Nanobody notes: the BrnT family toxin from Sphaerochaeta

The site on this target, a BrnT family toxin from Sphaerochaeta, poses a mixed chemical problem. Its centre is a strand rich in greasy and aromatic side chains, including tryptophan, which reward close packing. Around that lie acidic residues, a helix ending in basic ones, and a tyrosine that can both stack and hydrogen bond. A binder has to cover the greasy part without stranding its own charges. The binder here is a nanobody, and its residues are numbered sequentially along the chain. The structures were all modelled, and every change in binding is a prediction, not a measurement.

Target sequence: MYTWDPEKSKKNKKKHGFSFEDIADVFDDPNLLDWADWEHSTLEETRYQCIGRHGIYLVIMIAYTDRNGVIRIISAREASPREKKAYYEYEEKRR
Starting nanobody: QVQLQESGGGLVQAGGSLRLSCAASGSIFYPHEMGWYRQAPGKQRELVAVINPLEEYYADSVKGRFTISRDNAKNTVYLQMDSLRPEDTAVYYCNAYRRYRNPADYWGQGTQVTVSS

Modelled complex:
């Protein structure tokens, strides 16, 4: 189950070409690569980052929090070349 | 089943150095994040350092003195500890973490580091 700020999702679509709804299927990627974002986490709430595929060709970086099993998407963008490399190396090792 | 094996702990004089290692053994496992935590007597376990595929993060108390690194081919994480102080005395625990798709949160048994004045 996913939540997000509707205004941030609209802004994300204008800026990056997809809304949070468009790319929420990234969390279904069996090769999802994820970790805690220690720099942006607080004592009250841990933030996370993940990299995963949307369809065949897009690799997306998502920032999110987890509130009792409900994922709150904060931001989403196409992964940078460095981030894509980390994802592809991980995907290759899982074969 | 995955087991984490810490090594490299021991007794060292203040100002000295130690290098901790943590290797995964058992079933095939590829953690997204590995890290080191420590627990001094009578205190809560605290984060020391973590490494993920993109970056490293350090607790303020160890920045500039400790360096985390990872060898993905060996599935091993290291902690180089320089300029050790008596307040670094603790049991150091290795952690390997993956959140999604076969979630995993594994901990080692710990290795004692004792820094004498």
């Amino acid at each position: 189950m996913y939540t997000w700020d509707p205004e941030k999702s609209k802004k994300n679509k204008k800026k990056h070409g997809f809304s949070f709804e468009d790319i929420a299927d990234v969390f279904d990627d069996p090769n999802l690569l994820d970790w805690a974002d220690w720099e942006h986490s607080t004592l009250e709430e841990t933030r996370y980052q993940c990299i995963g595929r949307h369809g065949i060709y897009l690799v997306i970086m998502i920032a999110y929090t987890d509130r009792n099993g409900v994922i709150r998407i904060i931001s989403a963008r196409e992964a940078s070349p460095r981030e894509k490399k980390a994802y592809y190396e991980y995907e290759e090792k899982r074969r | 089943q995955v087991q984490l094996q810490e090594s490299g702990g021991g007794l060292v004089q203040a100002g000295g150095s130690l290098r901790l290692s943590c290797a995964a053994s058992g079933s095939i496992f590829y953690p997204h994040e590995m890290g080191w935590y420590r627990q001094a007597p009578g205190k809560q376990r605290e984060l020391v350092a973590v490494i993920n595929p993109l970056e490293e993060y350090y607790a303020d108390s160890v920045k500039g003195r400790f360096t985390i690194s990872r060898d993905n081919a060996k599935n091993t994480v290291y902690l180089q500890m320089d300029s050790l102080r008596p307040e670094d005395t603790a049991v150091y625990y290795c952690n390997a973490y993956r959140r999604y798709r076969n979630p995993a949160d594994y901990w080692g048994q710990g290795t004692q580091v004792t820094v004498s004045s």

In the starting model, CDR1 residues Y30, H32 and E33 met the target's Y90, D34 and W38. CDR2 lay over the target's W35 and W38, and in CDR3 Y100 filled a pocket lined by F27, L32, D34 and I71. Each round below was compared with the best design so far.

In round 1, incorporating Y30V was predicted not to alter affinity, so the start stayed the best design so far. Y30, in CDR1, had packed on the target's Y90 and K93. V30 kept only Y90, and the neighbouring H32 lost its contacts with Y90. The smaller side chain still covered some of the tyrosine, which may be why little changed.

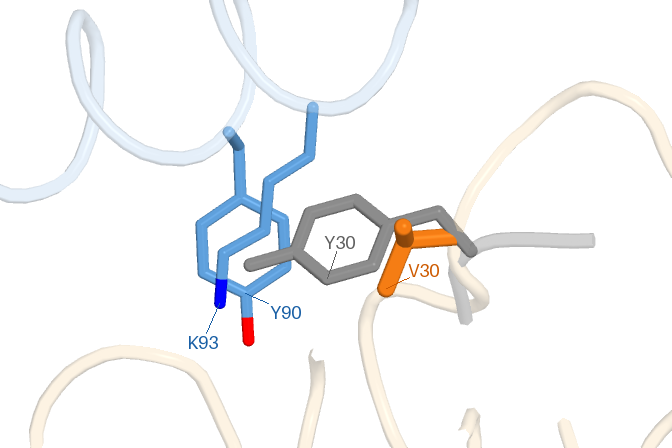
Y30V in close-up, with the old side chain gray, the new one orange, and the target's Y90 and K93 blue. Dashes in these pictures mark polar contacts in a single prediction; a bond that most other predictions lack is treated as absent in the text.

In round 2, binding was evaluated for Y30F+R98H+R99L, which by prediction neither helped nor hurt, and the start was kept. F30 held the same two target residues as Y30. In CDR3, R99 had paired with the target's D66 and hydrogen bonded to Y64; L99 gave up both and packed on D34 and Y48. Greasy contact may have made up for the lost polar ones, though the three mutations cannot be separated.

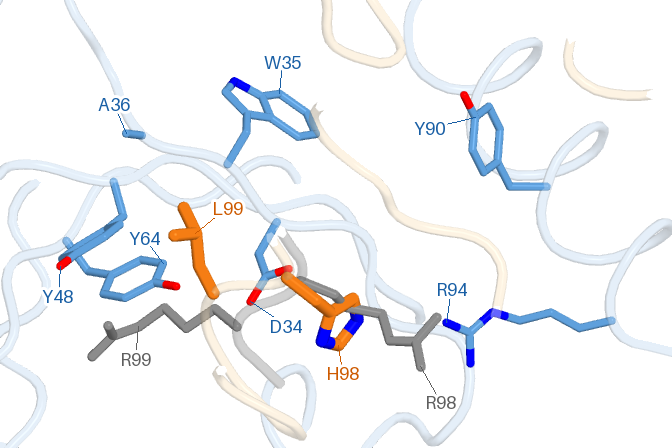
R98H and R99L in close-up, with the target's D34, W35, A36, Y48, Y64, Y90 and R94.

In round 3, following N52W, the modelled complex showed severely impaired binding, and the mutation was dropped. N52, in CDR2, had packed on the target's W35. The model gave no trustworthy placement for W52, so its contacts cannot be read. The likeliest reason is size: tryptophan is far bulkier than asparagine.

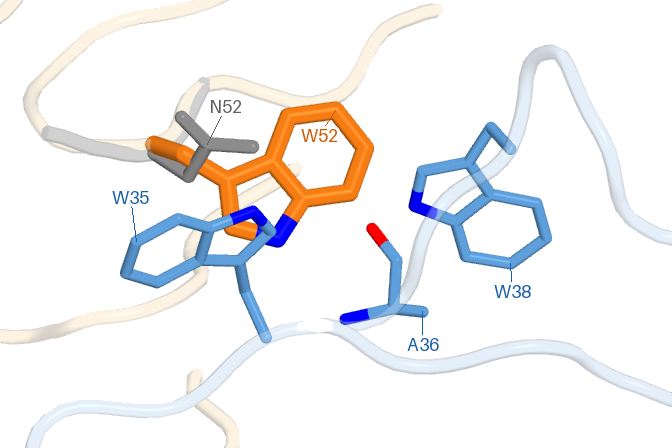
N52W laid onto the earlier design's pose, with the target's W35, A36 and W38.

In round 4, grafting H32W onto the best design so far was predicted to loosen its grip on the target, and the start was retained. H32, in CDR1, had packed on the target's L33, D34 and Y90 and hydrogen bonded to D34 and Y90. W32 could not be placed reliably. Tryptophan is larger and less polar than histidine, so it probably could not replace that set of hydrogen bonds.

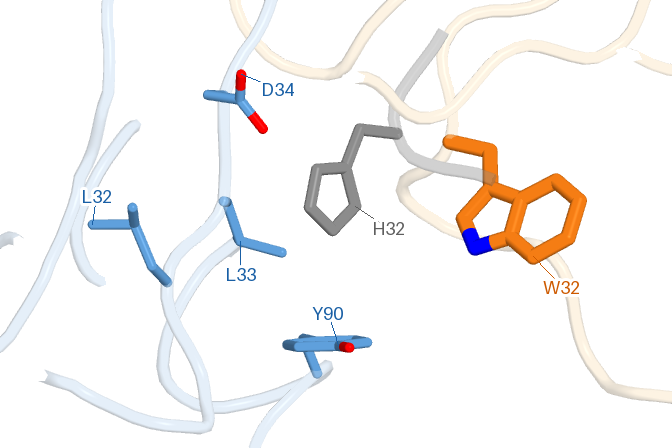
H32W in close-up, with the target's L32, L33, D34 and Y90.

In round 5, incorporating Y30L+L54Y+E55N was predicted to reduce affinity, and none of the three was kept. In CDR2, L54 had packed on the target's W35, R82 and E83, while E55 sat uncomfortably near the like-charged D37 and E39. E55N removed that clash of charge, yet the design still fell back. No new side chain had a dependable position, so the contacts do not show which mutation was to blame.

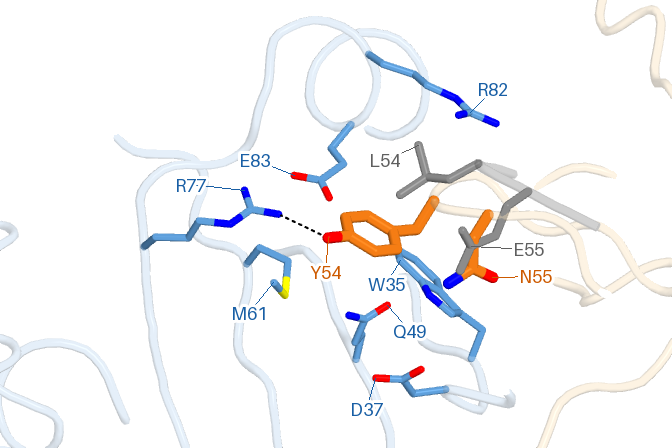
L54Y and E55N in close-up, with the target's W35, D37, Q49, M61, R77, R82 and E83.

In round 6, binding was evaluated for R101Y, which was predicted neither to help nor to hurt, so the start remained the reference. R101, in CDR3, had used its side chain to hydrogen bond to the backbone of the target's F27. Y101 packed on P30 instead. One modest contact was exchanged for another, which plausibly explains the even result.

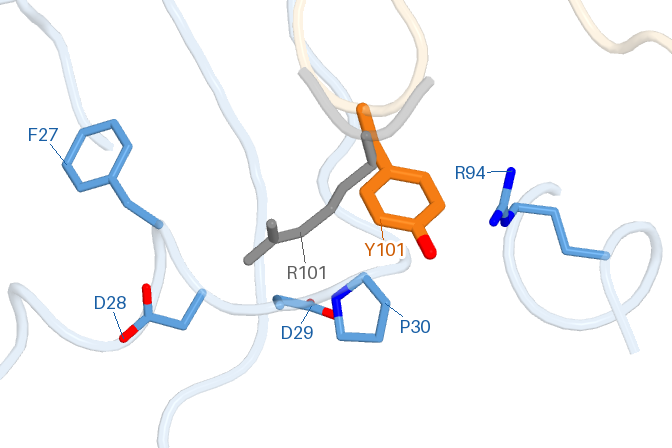
R101Y in close-up, with the target's F27, D28, D29, P30 and R94.

In round 7, following E33W+N52Y+R99V, the predicted complex showed severely impaired binding, and the trio was discarded. E33 had hydrogen bonded to the target's W38 and packed on W35, N52 had also packed on W35, and R99 had paired with D66. None of the replacements settled into a credible pose. Two of them put large aromatic rings against the same strand, so crowding is possible, but the round does not isolate a cause.

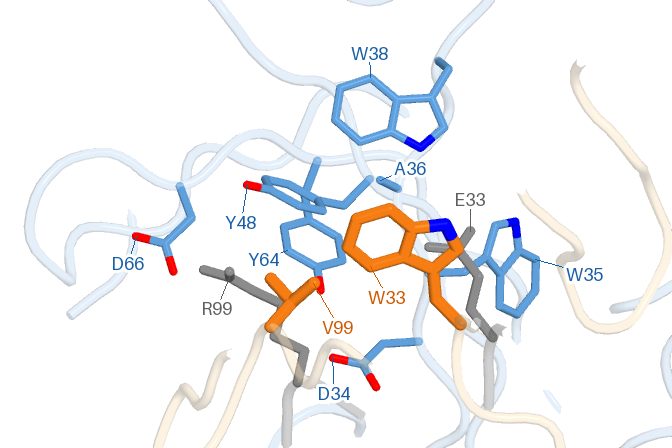
E33W and R99V in close-up, with the target's D34, W35, A36, W38, Y48, Y64 and D66.

In round 8, grafting Y30R+R99P onto the best design so far was predicted to improve its grip on the target by a large margin, and both mutations were carried forward. P99 gave up the salt bridge to the target's D66 and packed on D34, W35 and Y48. R30 still packed on Y90, and its side chain hydrogen bonded to the backbone of E89. E33 gained a hydrogen bond to the backbone of A36, though H32 lost Y90. Proline's compact, nonpolar ring may suit this patch better than a charged chain, but the two mutations came together.

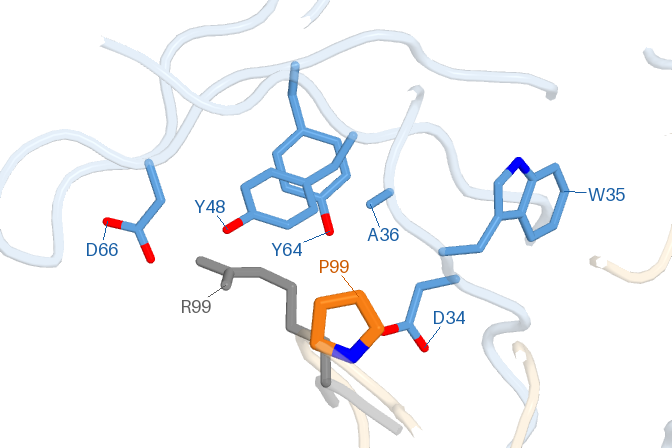
R99P in close-up, with the target's D34, W35, A36, Y48, Y64 and D66.

In round 9, incorporating L54I+Y100F was predicted not to alter affinity, and the round 8 design stood. I54 kept the target's W35 and E83 and its backbone hydrogen bond to R82. F100 kept its packing on F27, L32, D34 and I71, as well as its backbone hydrogen bond to D34. Phenylalanine lacks only tyrosine's hydroxyl, so the ring appears to do most of the work here.

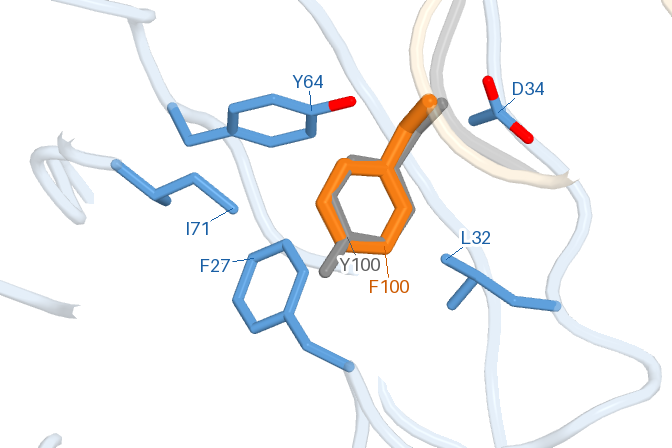
Y100F in close-up, with the target's F27, L32, D34, Y64 and I71.

In round 10, binding was evaluated for P31D+E33Q+L54I, which was predicted to help, and all three mutations were carried forward. P31, in CDR1, had hardly met the target; D31 hydrogen bonded to Y90 and packed on it. Q33 lost E33's bond to W38 but kept the one to the backbone of A36 and packed on W35. I54 kept L54's contacts. H32 lost its hydrogen bonds to D34, while R101 gained bonds to Y90 and the backbone of L32. The new polar partners for Y90 may explain the gain, though no single mutation can claim it.

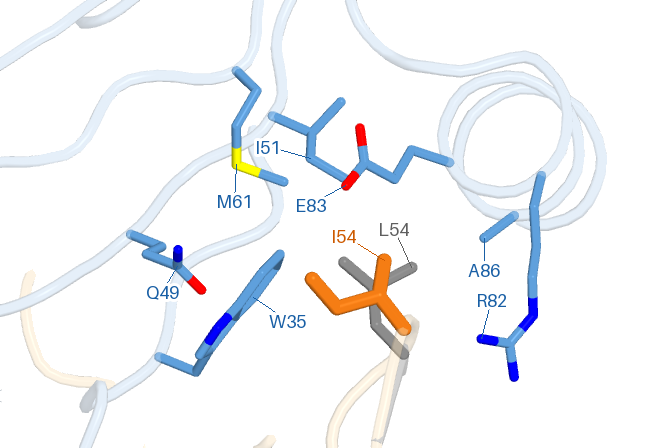
L54I in close-up, with the target's W35, Q49, I51, M61, R82, E83 and A86.

In round 11, following Y97F+Y100I, the modelled complex showed impaired binding, and the round 10 design was kept. Both residues are in CDR3. F97 still packed on the target's A36 and added Y48. I100 kept L32 and I71 but lost its packing on F27 and D34. Isoleucine has no flat aromatic ring to fill that pocket, which may account for the loss, although Y97F was not tested alone.

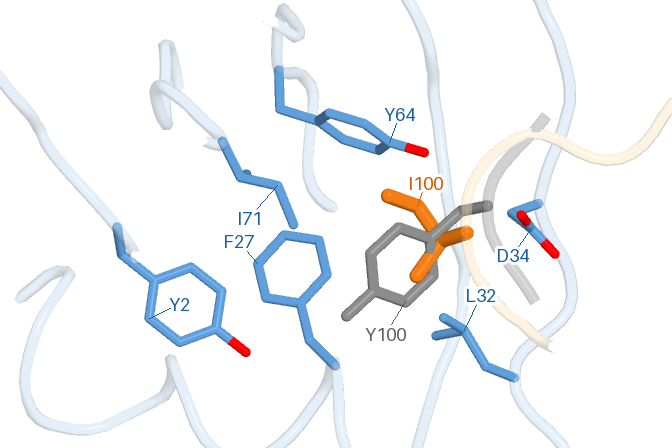
Y100I in close-up, with the target's Y2, F27, L32, D34, Y64 and I71.

In round 12, grafting P99K+R101K onto the best design so far was predicted to loosen its grip on the target severely, and neither mutation was kept. K99 formed a salt bridge with the target's D66 but no longer packed on W35. K101 kept only L32, where R101 had also touched P30 and hydrogen bonded to L32, D34 and Y90. The new ion pair evidently did not make up for those losses in the prediction, but the round does not say which lysine cost more.

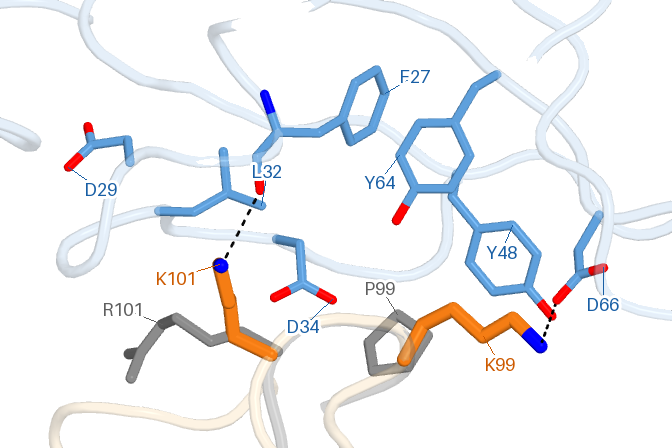
P99K and R101K in close-up, with the target's F27, D29, L32, D34, Y48, Y64 and D66.

In round 13, incorporating P53F was predicted to boost affinity, and it was carried forward. P53, in CDR2, had packed on the target's L33 and W35, and F53 packed on the same two. Nearby, Q33 gained contact with A36 and Y97 with W38, while R30 came close to the like-charged R94. As this mutation was made alone, the gain belongs to it; a larger aromatic surface against L33 and W35 is the probable reason.

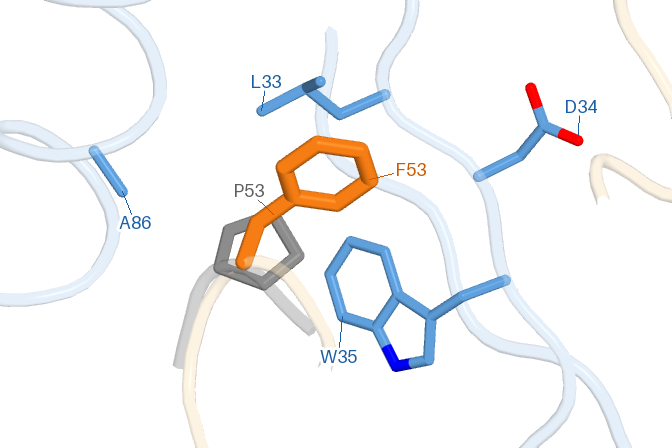
P53F in close-up, with the target's L33, D34, W35 and A86.

In round 14, binding was evaluated for F53P+I54L+Y100F, which was predicted to hurt, and the round 13 design was kept. P53 packed only on the target's W35, having lost L33. L54 swapped I51 for R82, and F100 kept every contact of Y100. The return to a smaller, non-aromatic residue at 53 fits the drop, but the three mutations were made together.

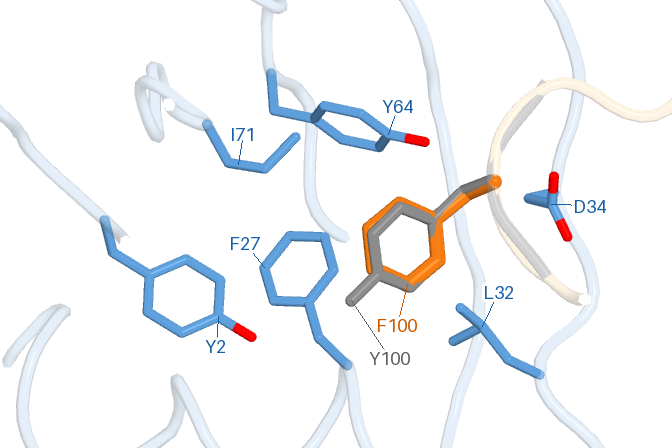
Y100F in close-up, with the target's Y2, F27, L32, D34, Y64 and I71.

In round 15, following R30M, the predicted complex showed unchanged binding, and R30 was kept. R30 had packed on the target's Y90, K93 and R94, the last two of like charge. M30 held Y90 and K93 and let go of R94. Giving up that contact also removed a repulsion, so the two effects may have cancelled.

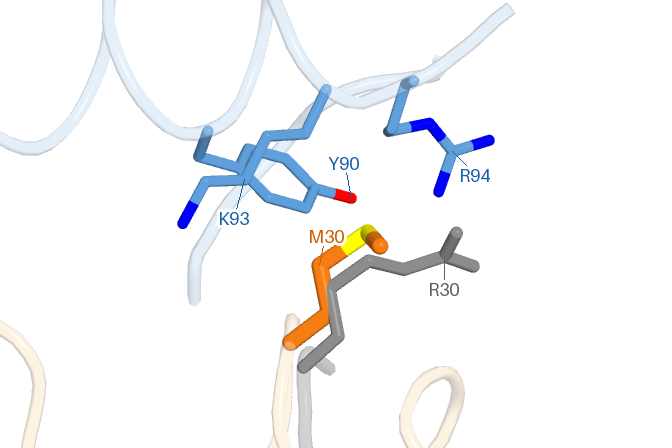
R30M in close-up, with the target's Y90, K93 and R94.

In round 16, grafting Y57K+R101P onto the best design so far was predicted to loosen its grip on the target severely, and both mutations were dropped. Y57, in CDR2, had packed on the target's W38 and E39; K57 traded that for a salt bridge with E39. P101 made no lasting contact, so R101's hydrogen bonds to L32, D34 and Y90 all went. Proline cannot replace an arginine side chain's polar reach, a likely part of the loss, but Y57K may have contributed too.

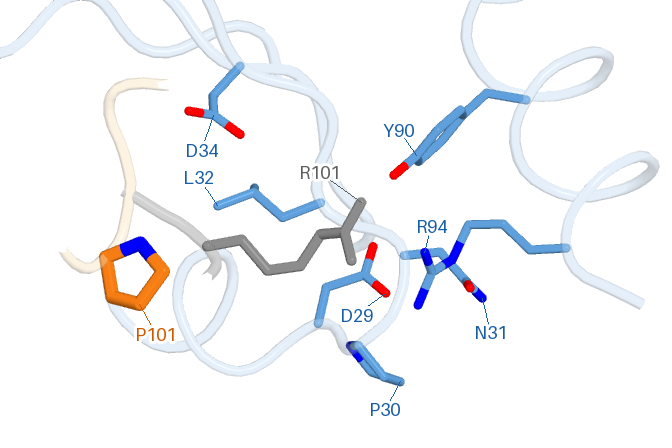
R101P in close-up, with the target's D29, P30, N31, L32, D34, Y90 and R94.

In round 17, incorporating R30P+V50S+Y57H was predicted not to alter affinity, and the round 13 design stood. P30 packed on the target's L33 and Y90, S50 nearly lost W38, and H57 kept both W38 and E39. I54 lost its backbone hydrogen bond to R82, while F53 reached I51, A86 and Y87. Those fresh contacts from F53 may have offset what was lost.

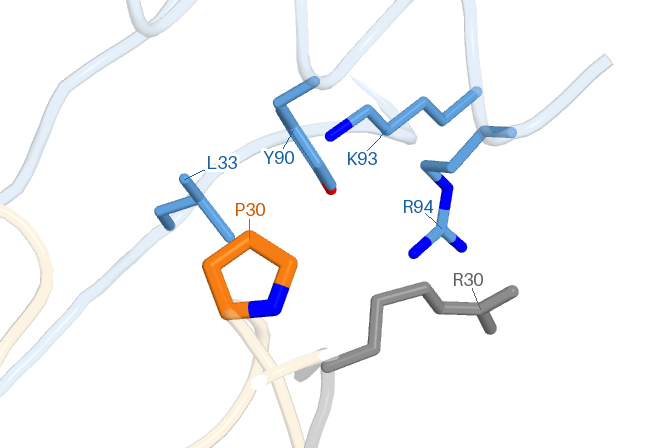
R30P in close-up, with the target's L33, Y90, K93 and R94.

In round 18, binding was evaluated for R30A, which by prediction neither helped nor hurt, and R30 stayed. A30 touched only the target's Y90, with the contacts to K93 and R94 gone. An arginine beside two basic residues probably earns little from its extra length.

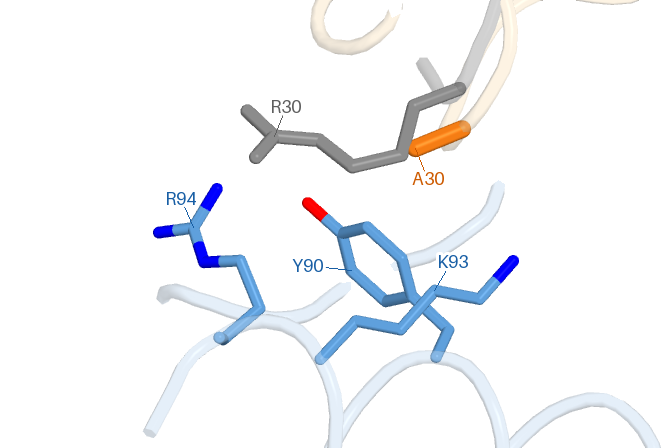
R30A in close-up, with the target's Y90, K93 and R94.

In round 19, following F53P+P99R, the modelled complex showed severely impaired binding, and neither mutation was kept. R99 regained the salt bridge to the target's D66 but lost P99's packing on W35. P53 still packed on L33 and W35, while Y97 lost A36 and W38. Again a charged pair at the edge seems a poor trade for greasy contact, though the shares of the two mutations are unknown.

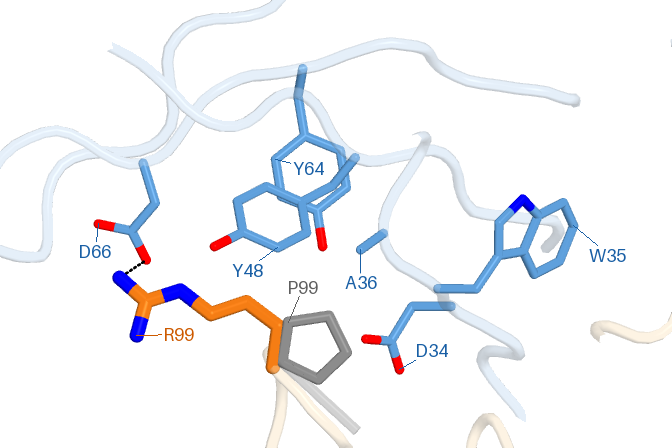
P99R in close-up, with the target's D34, W35, A36, Y48, Y64 and D66.

The best design overall was therefore the one from round 13, which differs from the start by Y30R, P31D, E33Q, P53F, L54I and R99P. It was predicted to bind far better than the start, with a confidently modelled interface.

Final nanobody: QVQLQESGGGLVQAGGSLRLSCAASGSIFRDHQMGWYRQAPGKQRELVAVINFIEEYYADSVKGRFTISRDNAKNTVYLQMDSLRPEDTAVYYCNAYRPYRNPADYWGQGTQVTVSS

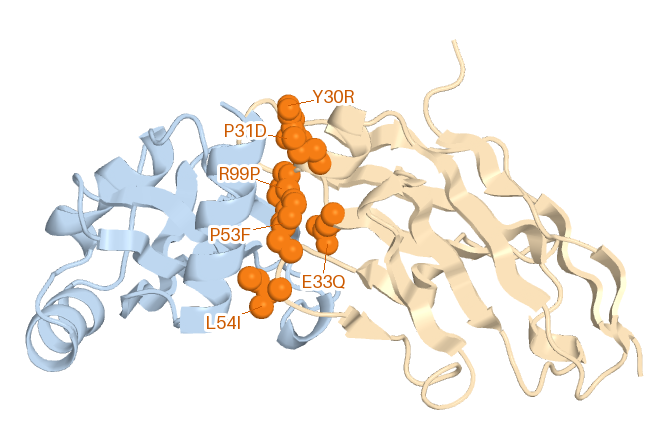
The whole final complex, with the target pale blue, the binder pale orange, and the side chains that differ from the start shown as orange spheres.

What the predictions favor is a binder that covers the target's L33, W35 and W38 with well-fitted nonpolar surface and keeps its polar groups for a few specific partners. Position 53 carries the clearest lesson: phenylalanine beat proline in a direct test. Position 100 wants an aromatic ring; phenylalanine matched tyrosine in round 9, while isoleucine appeared in a losing pair. Position 54 accepts leucine or isoleucine.

At position 99, proline is favored. Lysine and arginine there both reached D66, and both belonged to pairs that lost heavily, so a salt bridge is no guarantee of a gain. At 101, arginine serves the final design through its hydrogen bonds. Tyrosine was tolerated there in the starting design, before most of those bonds had formed, and lysine and proline appeared only in losing pairs.

In CDR1, aspartate at 31 and glutamine at 33 came in with a predicted gain, and their new contacts with Y90 and W35 make sense, but neither was tested alone. Position 30 is permissive: alanine and methionine each matched arginine, so it is a fair place to adjust other properties.

The thing to avoid is bulk where the fit is already close. Tryptophan did clear predicted harm at 52 and at 32, each time as the only change. At 57, tyrosine is the safe choice; histidine was tolerated in one combination, and lysine was part of a severe loss. The acidic E55 near D37 and E39 remains an open question, since its one replacement came in a losing trio.